# Editing a nanobody against a PaaX-like repressor domain

On one helix of this target, a phenylalanine sits midway between two glutamates, an oily ring in acidic company. The target is a protein from Candidatus Doudnabacteria annotated as containing the central Cas2-like domain of a PaaX-like transcriptional repressor, and the sequence here may cover just one domain.

Target: MPKAAKWDGRWWAVLADIPVKDRVWADQFRVKVKTLGFYPLQRTVWFYPFDPRDEIDFVAEFYHVYRFVTVIRVDKLNENDRQTLQKYFRDQKII

Starting nanobody: QVQLVETGGGLVQTGGSLRLSCKASGRTSSIFAMGWFRQAPGKERDFVAKIIWRSGRTTYADSVKGRFTISRDNASNMVYLLMNNLKPEDTAVYYCAASVIIRIGGYPPGLYDYWGQGTQVTVSS

Backbone model:
């Protein structure tokens, strides 16, 4: 069995700027993103150490916010953010 | 709510090929991903391959990359595992599995909600 893939040192970020008129959907989306294990680095930006594109596409479509959600791969972060994220995900045993 | 039935197992010589089939029925619109797992005697159930239902994106265990192909037929709610260049190490009961609960990773058996009964694949020398 492959382990959950070895972490390659890179991050994935989910960016979601959802209009106020869609607030109910936005709140539900954010709750689900947190339940999936993302770290909320900023109010509209969440991080994960592994590729979440399929999962986020599904969730964003389910909550009707797909057009406001972008997933990007992040190679480097400032030292403060990197240490915060690494500690969090190591404490969760994800990396 | 989702029922899975595997077919296509059997006895095959080393180097041979088999195609396993898995028919999904019930609330198939809720399926996020389908996968194949296998379990050899005395071993844990191991990941083989998965396919994301909507996108068709596939992922394979390193031990089967280049030899096995997972595919789907949306019209018939079928998932297939084409196994080429089979080796004695591939001998196992093969299980079809479906995930309706979304979880990142998708490799451990515990992340799958529904399972088929399994089909035996035996690869002889």
């Amino acid at each position: 069995m492959p382990k959950a893939a070895k972490w390659d040192g890179r991050w994935w970020a989910v960016l979601a700027d959802i209009p106020v008129k869609d607030r109910v959907w936005a709140d539900q989306f954010r709750v689900k993103v947190k339940t999936l294990g993302f770290y909320p680095l900023q109010r509209t930006v969440w991080f994960y150490p592994f590729d979440p594109r399929d999962e986020i596409d599904f969730v964003a479509e389910f909550y009707h916010v797909y057009r406001f959600v972008t997933v990007i791969r992040v190679d480097k972060l400032n030292e403060n953010d990197r240490q915060t994220l690494q500690k969090y995900f190591r404490d969760q045993k994800i990396i | 709510q989702v029922q899975l039935v595997e077919t296509g197992g059997g006895l095959v010589q080393t180097g041979g090929s088999l195609r396993l089939s898995c028919k999904a029925s019930g609330r198939t619109s809720s399926i996020f991903a389908m996968g194949w797992f296998r379990q050899a005697p005395g071993k844990e159930r191991d990941f083989v391959a998965k396919i994301i239902w909507r996108s068709g994106r596939t992922t394979y265990a390193d031990s089967v990359k280049g030899r096995f192909t997972i595919s789907r037929d949306n019209a018939s709610n079928m998932v297939y595992l084409l196994m080429n260049n089979l080796k004695p190490e591939d001998t196992a009961v093969y299980y079809c599995a479906a995930s309706v609960i979304i979880r990142i990773g998708g490799y451990p058996p515990g992340l799958y909600d529904y399972w088929g009964q399994g089909t035996q694949v035996t690869v002889s020398s």

Every structure and every verdict on binding below comes from prediction, with no measurement behind it. Positions are counted straight along each chain, without an antibody numbering scheme. Each mutant is compared with the parent sequence, meaning the best design up to that point. Edits are always in the nanobody, mostly named by their binding loop: CDR1, CDR2 or CDR3. The starting design cannot be placed on the target with confidence, so its contacts are unknown.

## CDR3 and CDR2

The first mutant makes two CDR3 edits, R to G at position 103 and G to R at position 105. Neither original residue has a known partner. Predicted affinity decreases, and the pose stays uncertain. The pair moves a positive charge along the loop without changing the total, which suggests that placement matters, whether of the charge or of the flexible glycine.

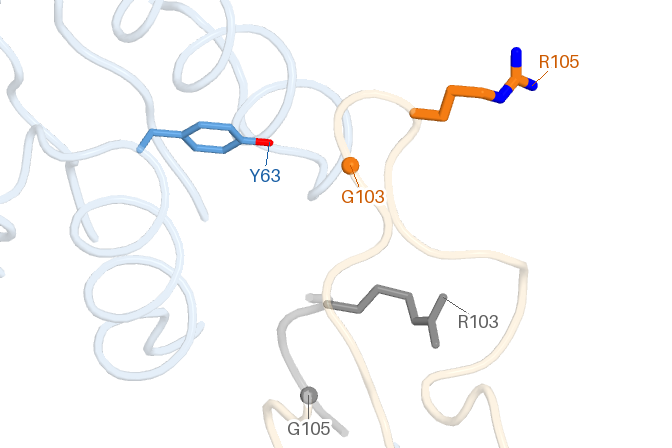
R to G at position 103 and G to R at position 105 near target Y63, with the old binder overlaid on the new pose, old side chains gray, new ones orange and target residues blue. The close-ups each come from a single predicted structure, whose polar contacts are dashed; the discussion ignores those that don't recur across predictions.

The next combines R to I at position 57, in CDR2, with G to A at position 105, again at sites without established contacts. Predicted binding is reduced. No reliable complex emerges, and the cost could lie in the lost charge, the stiffer backbone or both.

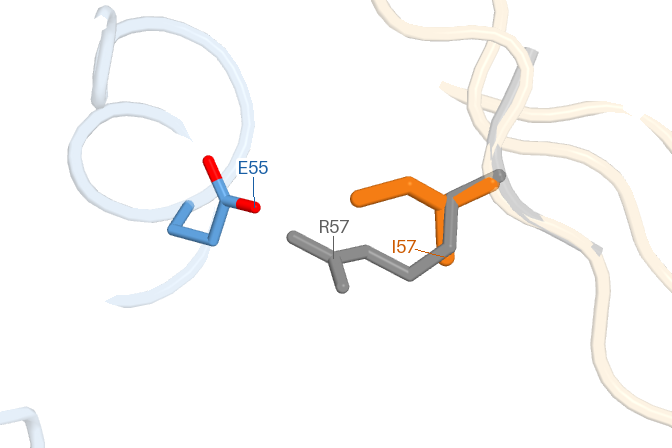
R to I at position 57 beside target E55, with the old binder overlaid on the new pose.

I to Y at position 104 replaces a branched CDR3 side chain, whose partners are unknown, with an aromatic ring. Predicted affinity falls. The placement remains doubtful, so a poor fit for the broad, rigid ring is only a guess.

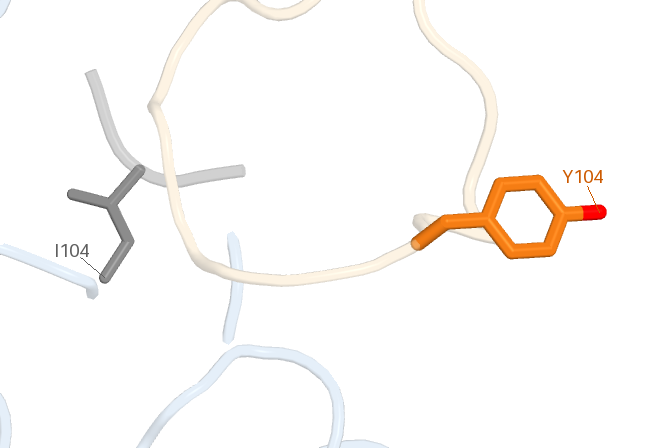
I to Y at position 104, with the old binder overlaid on the new pose and no target residue near enough to draw.

R to T at position 103 changes that arginine alone, still with no contacts to go on. The mutant has lower predicted affinity and no dependable pose. The arginine's length or charge seems to contribute something, though the structure cannot say what.

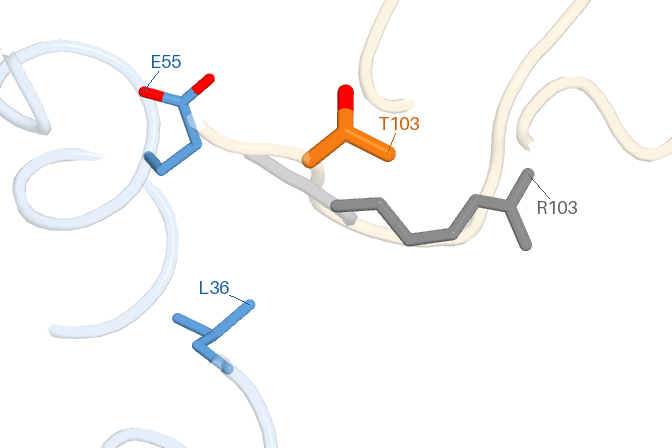
R to T at position 103, with target L36 and E55.

Further along CDR3, Y to W at position 107 enlarges a ring that has no assigned partner. Predicted binding is essentially unchanged. Extra aromatic surface does not settle the nanobody onto the target.

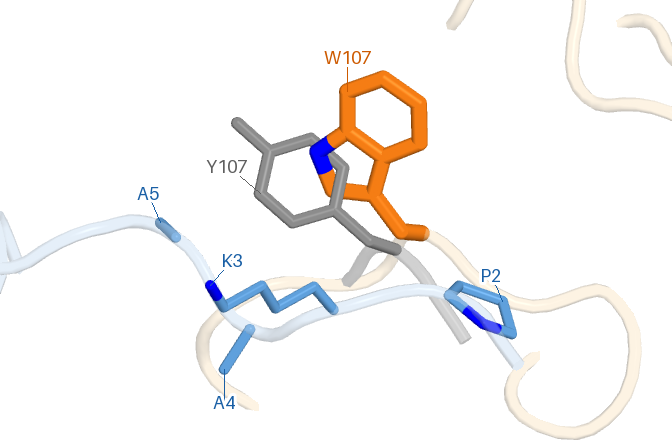
Y to W at position 107, with target P2, K3, A4 and A5.

## CDR1 and the neighbouring loops

F to L at position 32, in CDR1, keeps a hydrophobic side chain but removes a ring whose contacts are undetermined. Predicted affinity decreases. The complex is still unresolved, but hydrophobicity alone may not be enough here.

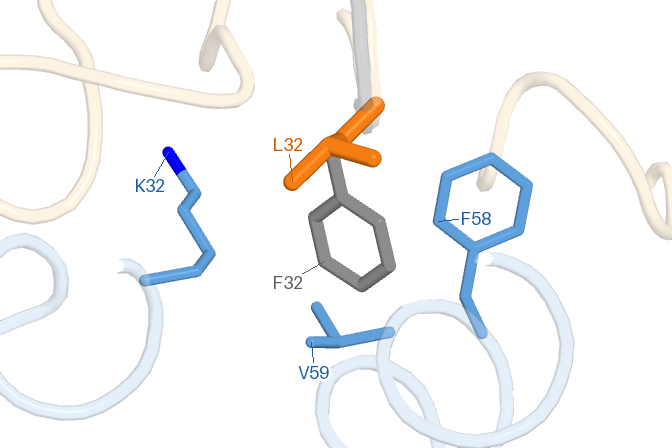
F to L at position 32 near target K32, F58 and V59, with the old binder overlaid on the new pose.

Y to T at position 107 exchanges the unplaced tyrosine for a small polar residue. Predicted affinity holds about level, with the pose no clearer. In this parent sequence, the position appears not to need a ring.

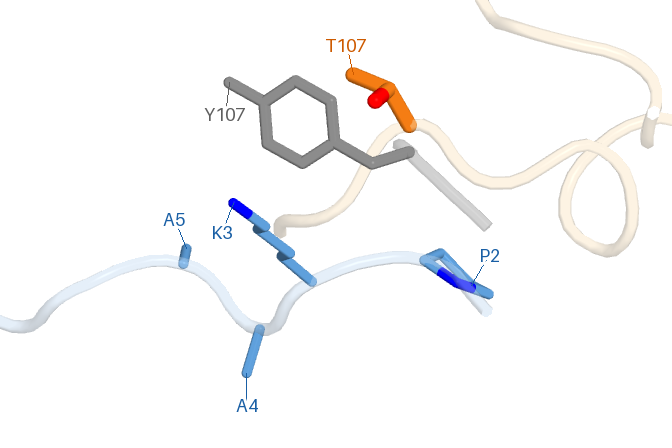
Y to T at position 107, with target P2, K3, A4 and A5.

F to R at position 32 puts a positive charge in place of the phenylalanine, whose partners remain unknown. Predicted binding is reduced, and the docking is again unreliable. Although the target offers acidic residues, charge apparently cannot substitute for this ring.

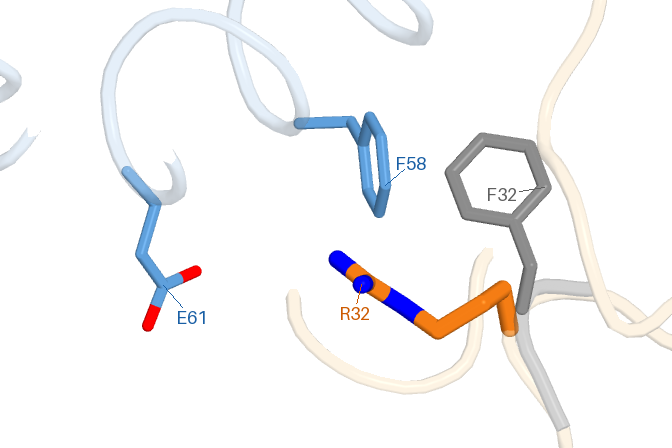
F to R at position 32 near target F58 and E61, with the old binder overlaid on the new pose.

F to A at position 32 trims the same side chain to a methyl group. Once more, predicted affinity drops and no firm pose appears. With hydrophobic, charged and small replacements all trailing, the ring's size and flat shape are the likely assets.

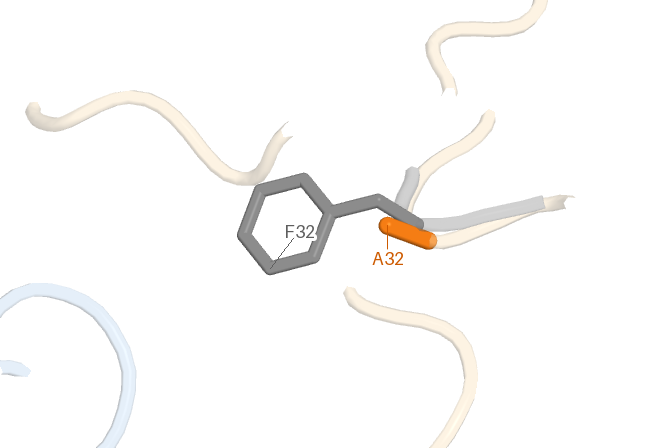
F to A at position 32, with the old binder overlaid on the new pose and no target residue within drawing range.

A double mutant joins F to L at position 32 with R to V at position 103, both without defined contacts. Predicted affinity decreases, and the binding mode stays open. The leucine is unfavorable by itself, so the valine's effect cannot be read, except that it brings no rescue.

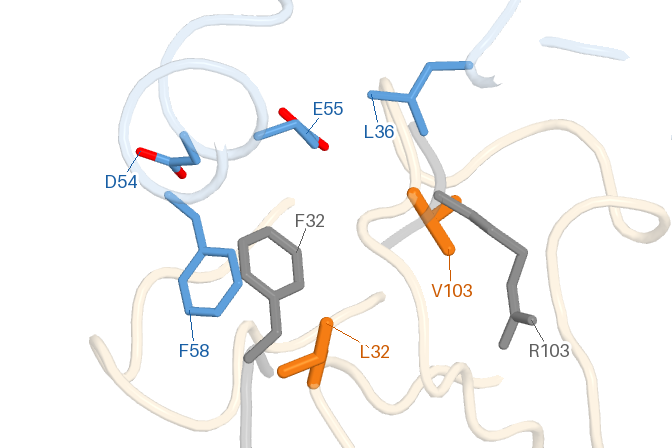
F to L at position 32 and R to V at position 103, with target L36, D54, E55 and F58.

R to K at position 57 comes with R to N at position 103, replacing two arginines of unknown role. Predicted binding is reduced, with no trustworthy structure to explain it. Lysine keeps the charge at 57, but the edits cannot be judged separately. Every mutant lacking R103 has so far fallen behind.

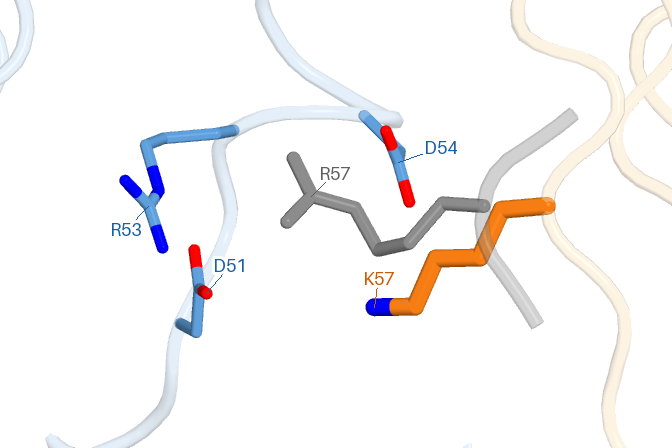
R to K at position 57, with target D51, R53 and D54.

Y to L at position 107 swaps the tyrosine, still without a known partner, for an aliphatic chain. Predicted binding is about the same, and the pose is as uncertain as before. Three quite different replacements suggest a tolerant position. None of the mutants so far is kept.

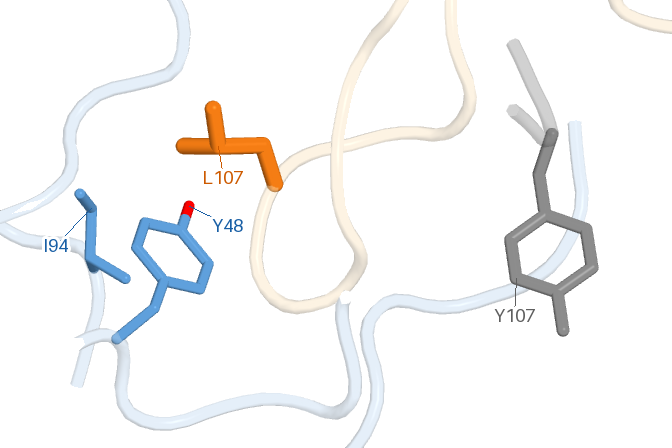
Y to L at position 107 near target Y48 and I94, with the old binder overlaid on the new pose.

## The middle of CDR3 and the start of CDR2

I to M at position 104 turns the isoleucine, with no contacts yet assigned, into a longer, unbranched residue. Predicted affinity increases, and this mutant becomes the parent sequence.

The nanobody now has a credible pose. M104 nestles against target L36, F38, Y48, P52 and E55, a mostly hydrophobic group drawn from helix, strand and loop. Methionine can bend to follow an irregular surface, which probably explains why it suits this spot better than either branched isoleucine or rigid tyrosine.

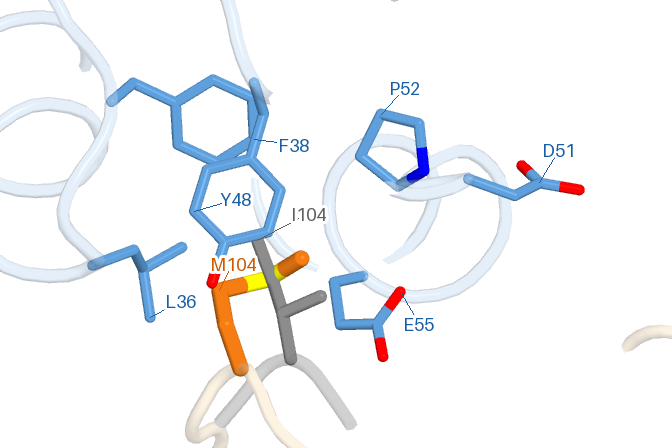
I to M at position 104, with target L36, F38, Y48, D51, P52 and E55.

Y to W at position 107 returns in this new background, where the tyrosine rests against target P2. Predicted binding is effectively unchanged, and the tyrosine stays. Tryptophan only grazes P2. Loosening this contact costs little, so it is probably peripheral.

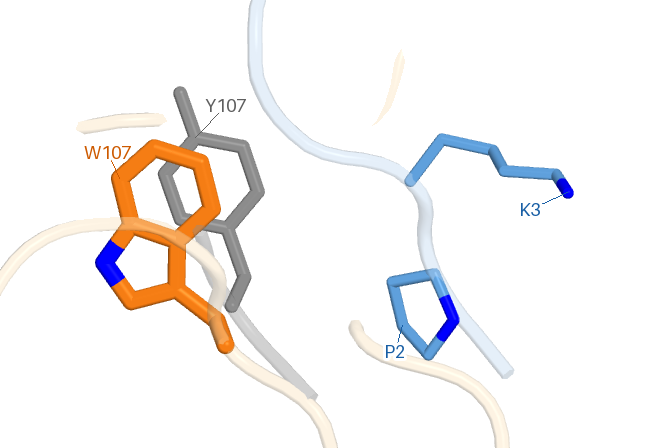
Y to W at position 107, with target P2 and K3.

I to L at position 52 alters a CDR2 residue that lies against target D54. Predicted affinity decreases, and the pose becomes unreliable again. The two side chains are isomers, so shape is the likely issue: isoleucine branches next to the backbone, and may brace the loop or meet D54 in a way that leucine cannot.

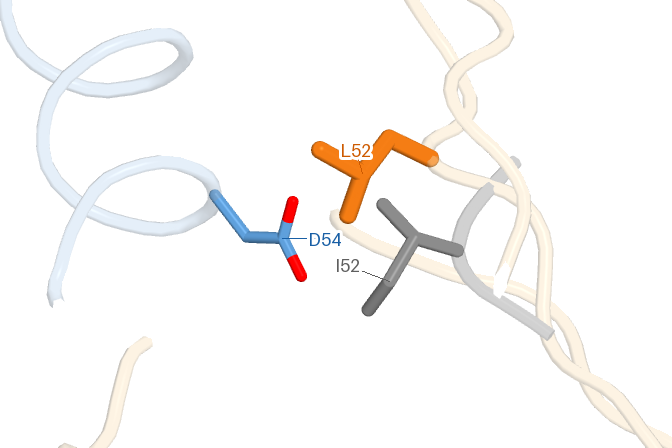
I to L at position 52, with target D54.

The next mutant pairs I to V at position 102 with L to N at position 111, both in CDR3. I102 touches target L36, E55, F58 and V59, while L111 makes no lasting contact with the target. Predicted binding is greatly improved, and both edits are carried forward.

V102 gives up L36, retains E55, F58 and V59, and gains a backbone hydrogen bond to target K32. N111 also stays clear of the target. The smaller valine may let the loop sit closer, while asparagine may influence the loop's shape or its exposure to water. Since the edits arrive together, neither can claim the gain.

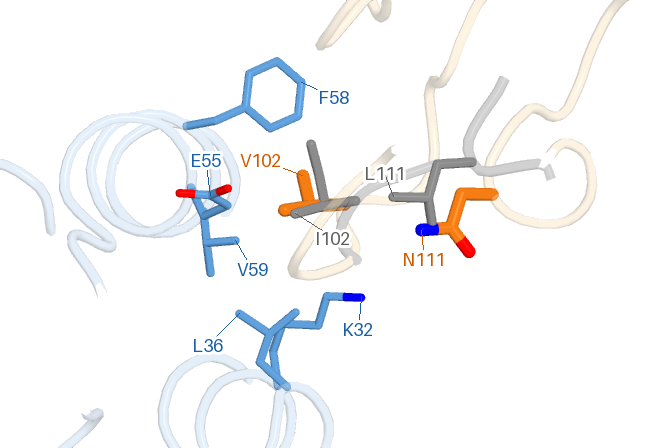
I to V at position 102 and L to N at position 111, with target K32, L36, E55, F58 and V59.

P to R at position 108 replaces a CDR3 proline that has no persistent target partner. Predicted affinity increases, and the edit joins the parent sequence. The arginine has no persistent partner either, so contacts do not explain the result. A freer backbone or longer-range attraction to the target's acidic residues could contribute.

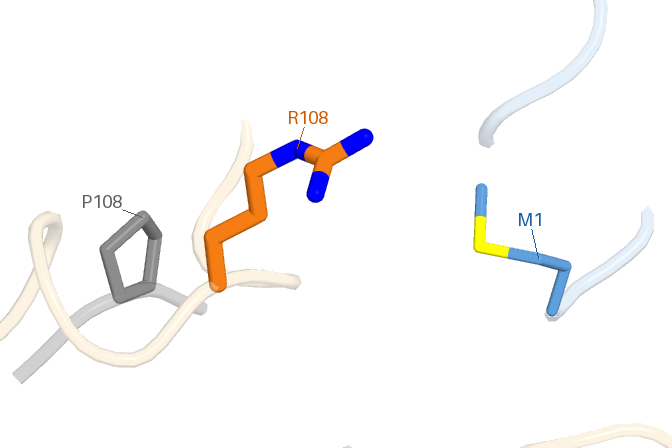
P to R at position 108, with target M1.

## The target's acidic helix

R to F at position 57 changes a CDR2 arginine that lies along target D54 and forms a salt bridge with it, despite the like charge of target R53 nearby. Predicted affinity decreases sharply. The phenylalanine merely brushes D54. Losing the salt bridge and close packing probably outweighs any relief from repulsion. The earlier isoleucine and lysine mutants are consistent with a preference for arginine, though each carried a second edit.

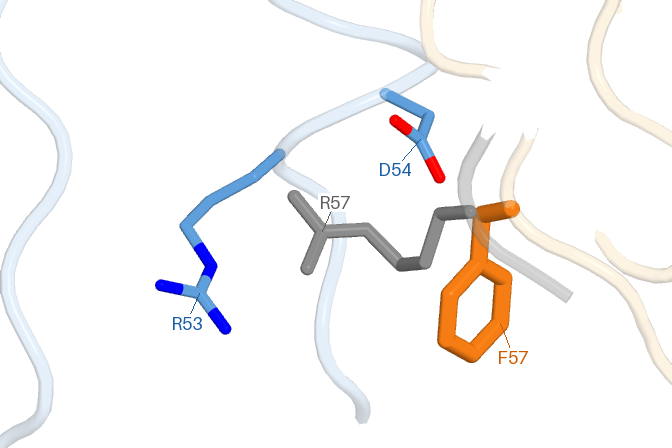
R to F at position 57, with target R53 and D54.

F to L at position 32 now acts on a ring with known partners: target D54, E55 and F58. Predicted binding is greatly reduced. Leucine reaches only F58, and nanobody V102 regains L36 while losing its backbone hydrogen bond to target K32. The broad ring likely spans the helix and helps keep CDR3 in place, which would also fit the poorer showing of alanine and arginine.

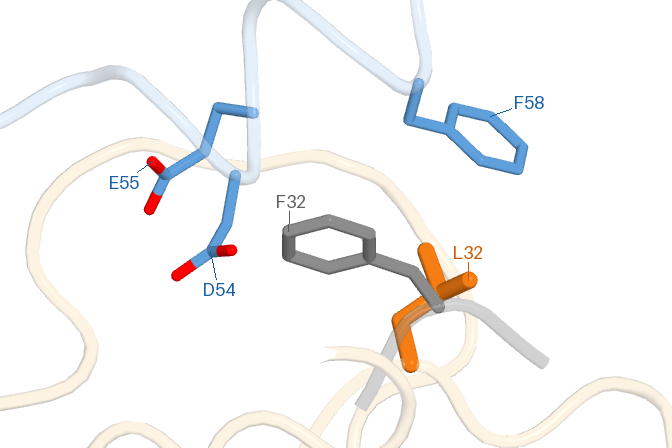
F to L at position 32, with target D54, E55 and F58.

## The interface as a whole

The best design carries I to V at position 102, I to M at position 104, P to R at position 108 and L to N at position 111. Its predicted affinity is far above that of the start, and its modelled interface is confident.

Final nanobody: QVQLVETGGGLVQTGGSLRLSCKASGRTSSIFAMGWFRQAPGKERDFVAKIIWRSGRTTYADSVKGRFTISRDNASNMVYLLMNNLKPEDTAVYYCAASVIVRMGGYRPGNYDYWGQGTQVTVSS

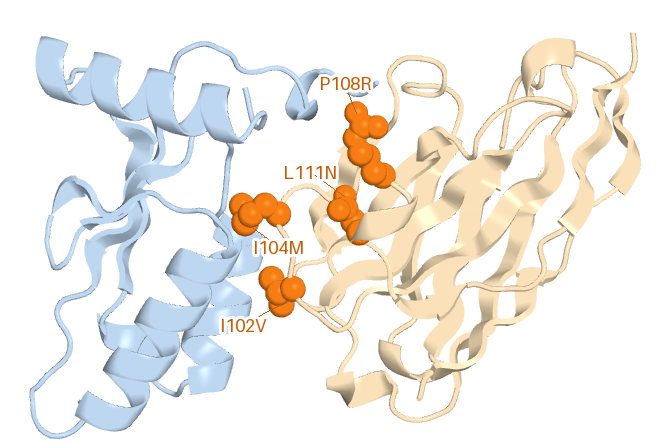
The final complex, with the target pale blue, the nanobody pale orange and the side chains that differ from the start shown as orange spheres.

The predictions favor a binder that covers the target helix bearing D54, E55, F58 and V59, along with the hydrophobic patch beside it. That patch, formed by target L36, F38, Y48 and P52, suits a flexible methionine at nanobody position 104. The helix suits phenylalanine at 32 and a compact valine at 102, whose benefit is seen only together with asparagine at 111. Target D54 gathers three CDR2 contacts: a salt bridge from R57, a hydrogen bond from S55 and packing from I52.

At the edge, nanobody Y107 meets target P2, A4 and A5, and framework F47 also meets P2. Position 107 appears tolerant, while arginine is preferred to proline at 108 despite making no steady contact. The predictions argue against removing the ring at 32, putting a hydrophobic residue at 57, shifting the branch at 52, placing isoleucine or tyrosine at 104 and, on weaker evidence, replacing R103.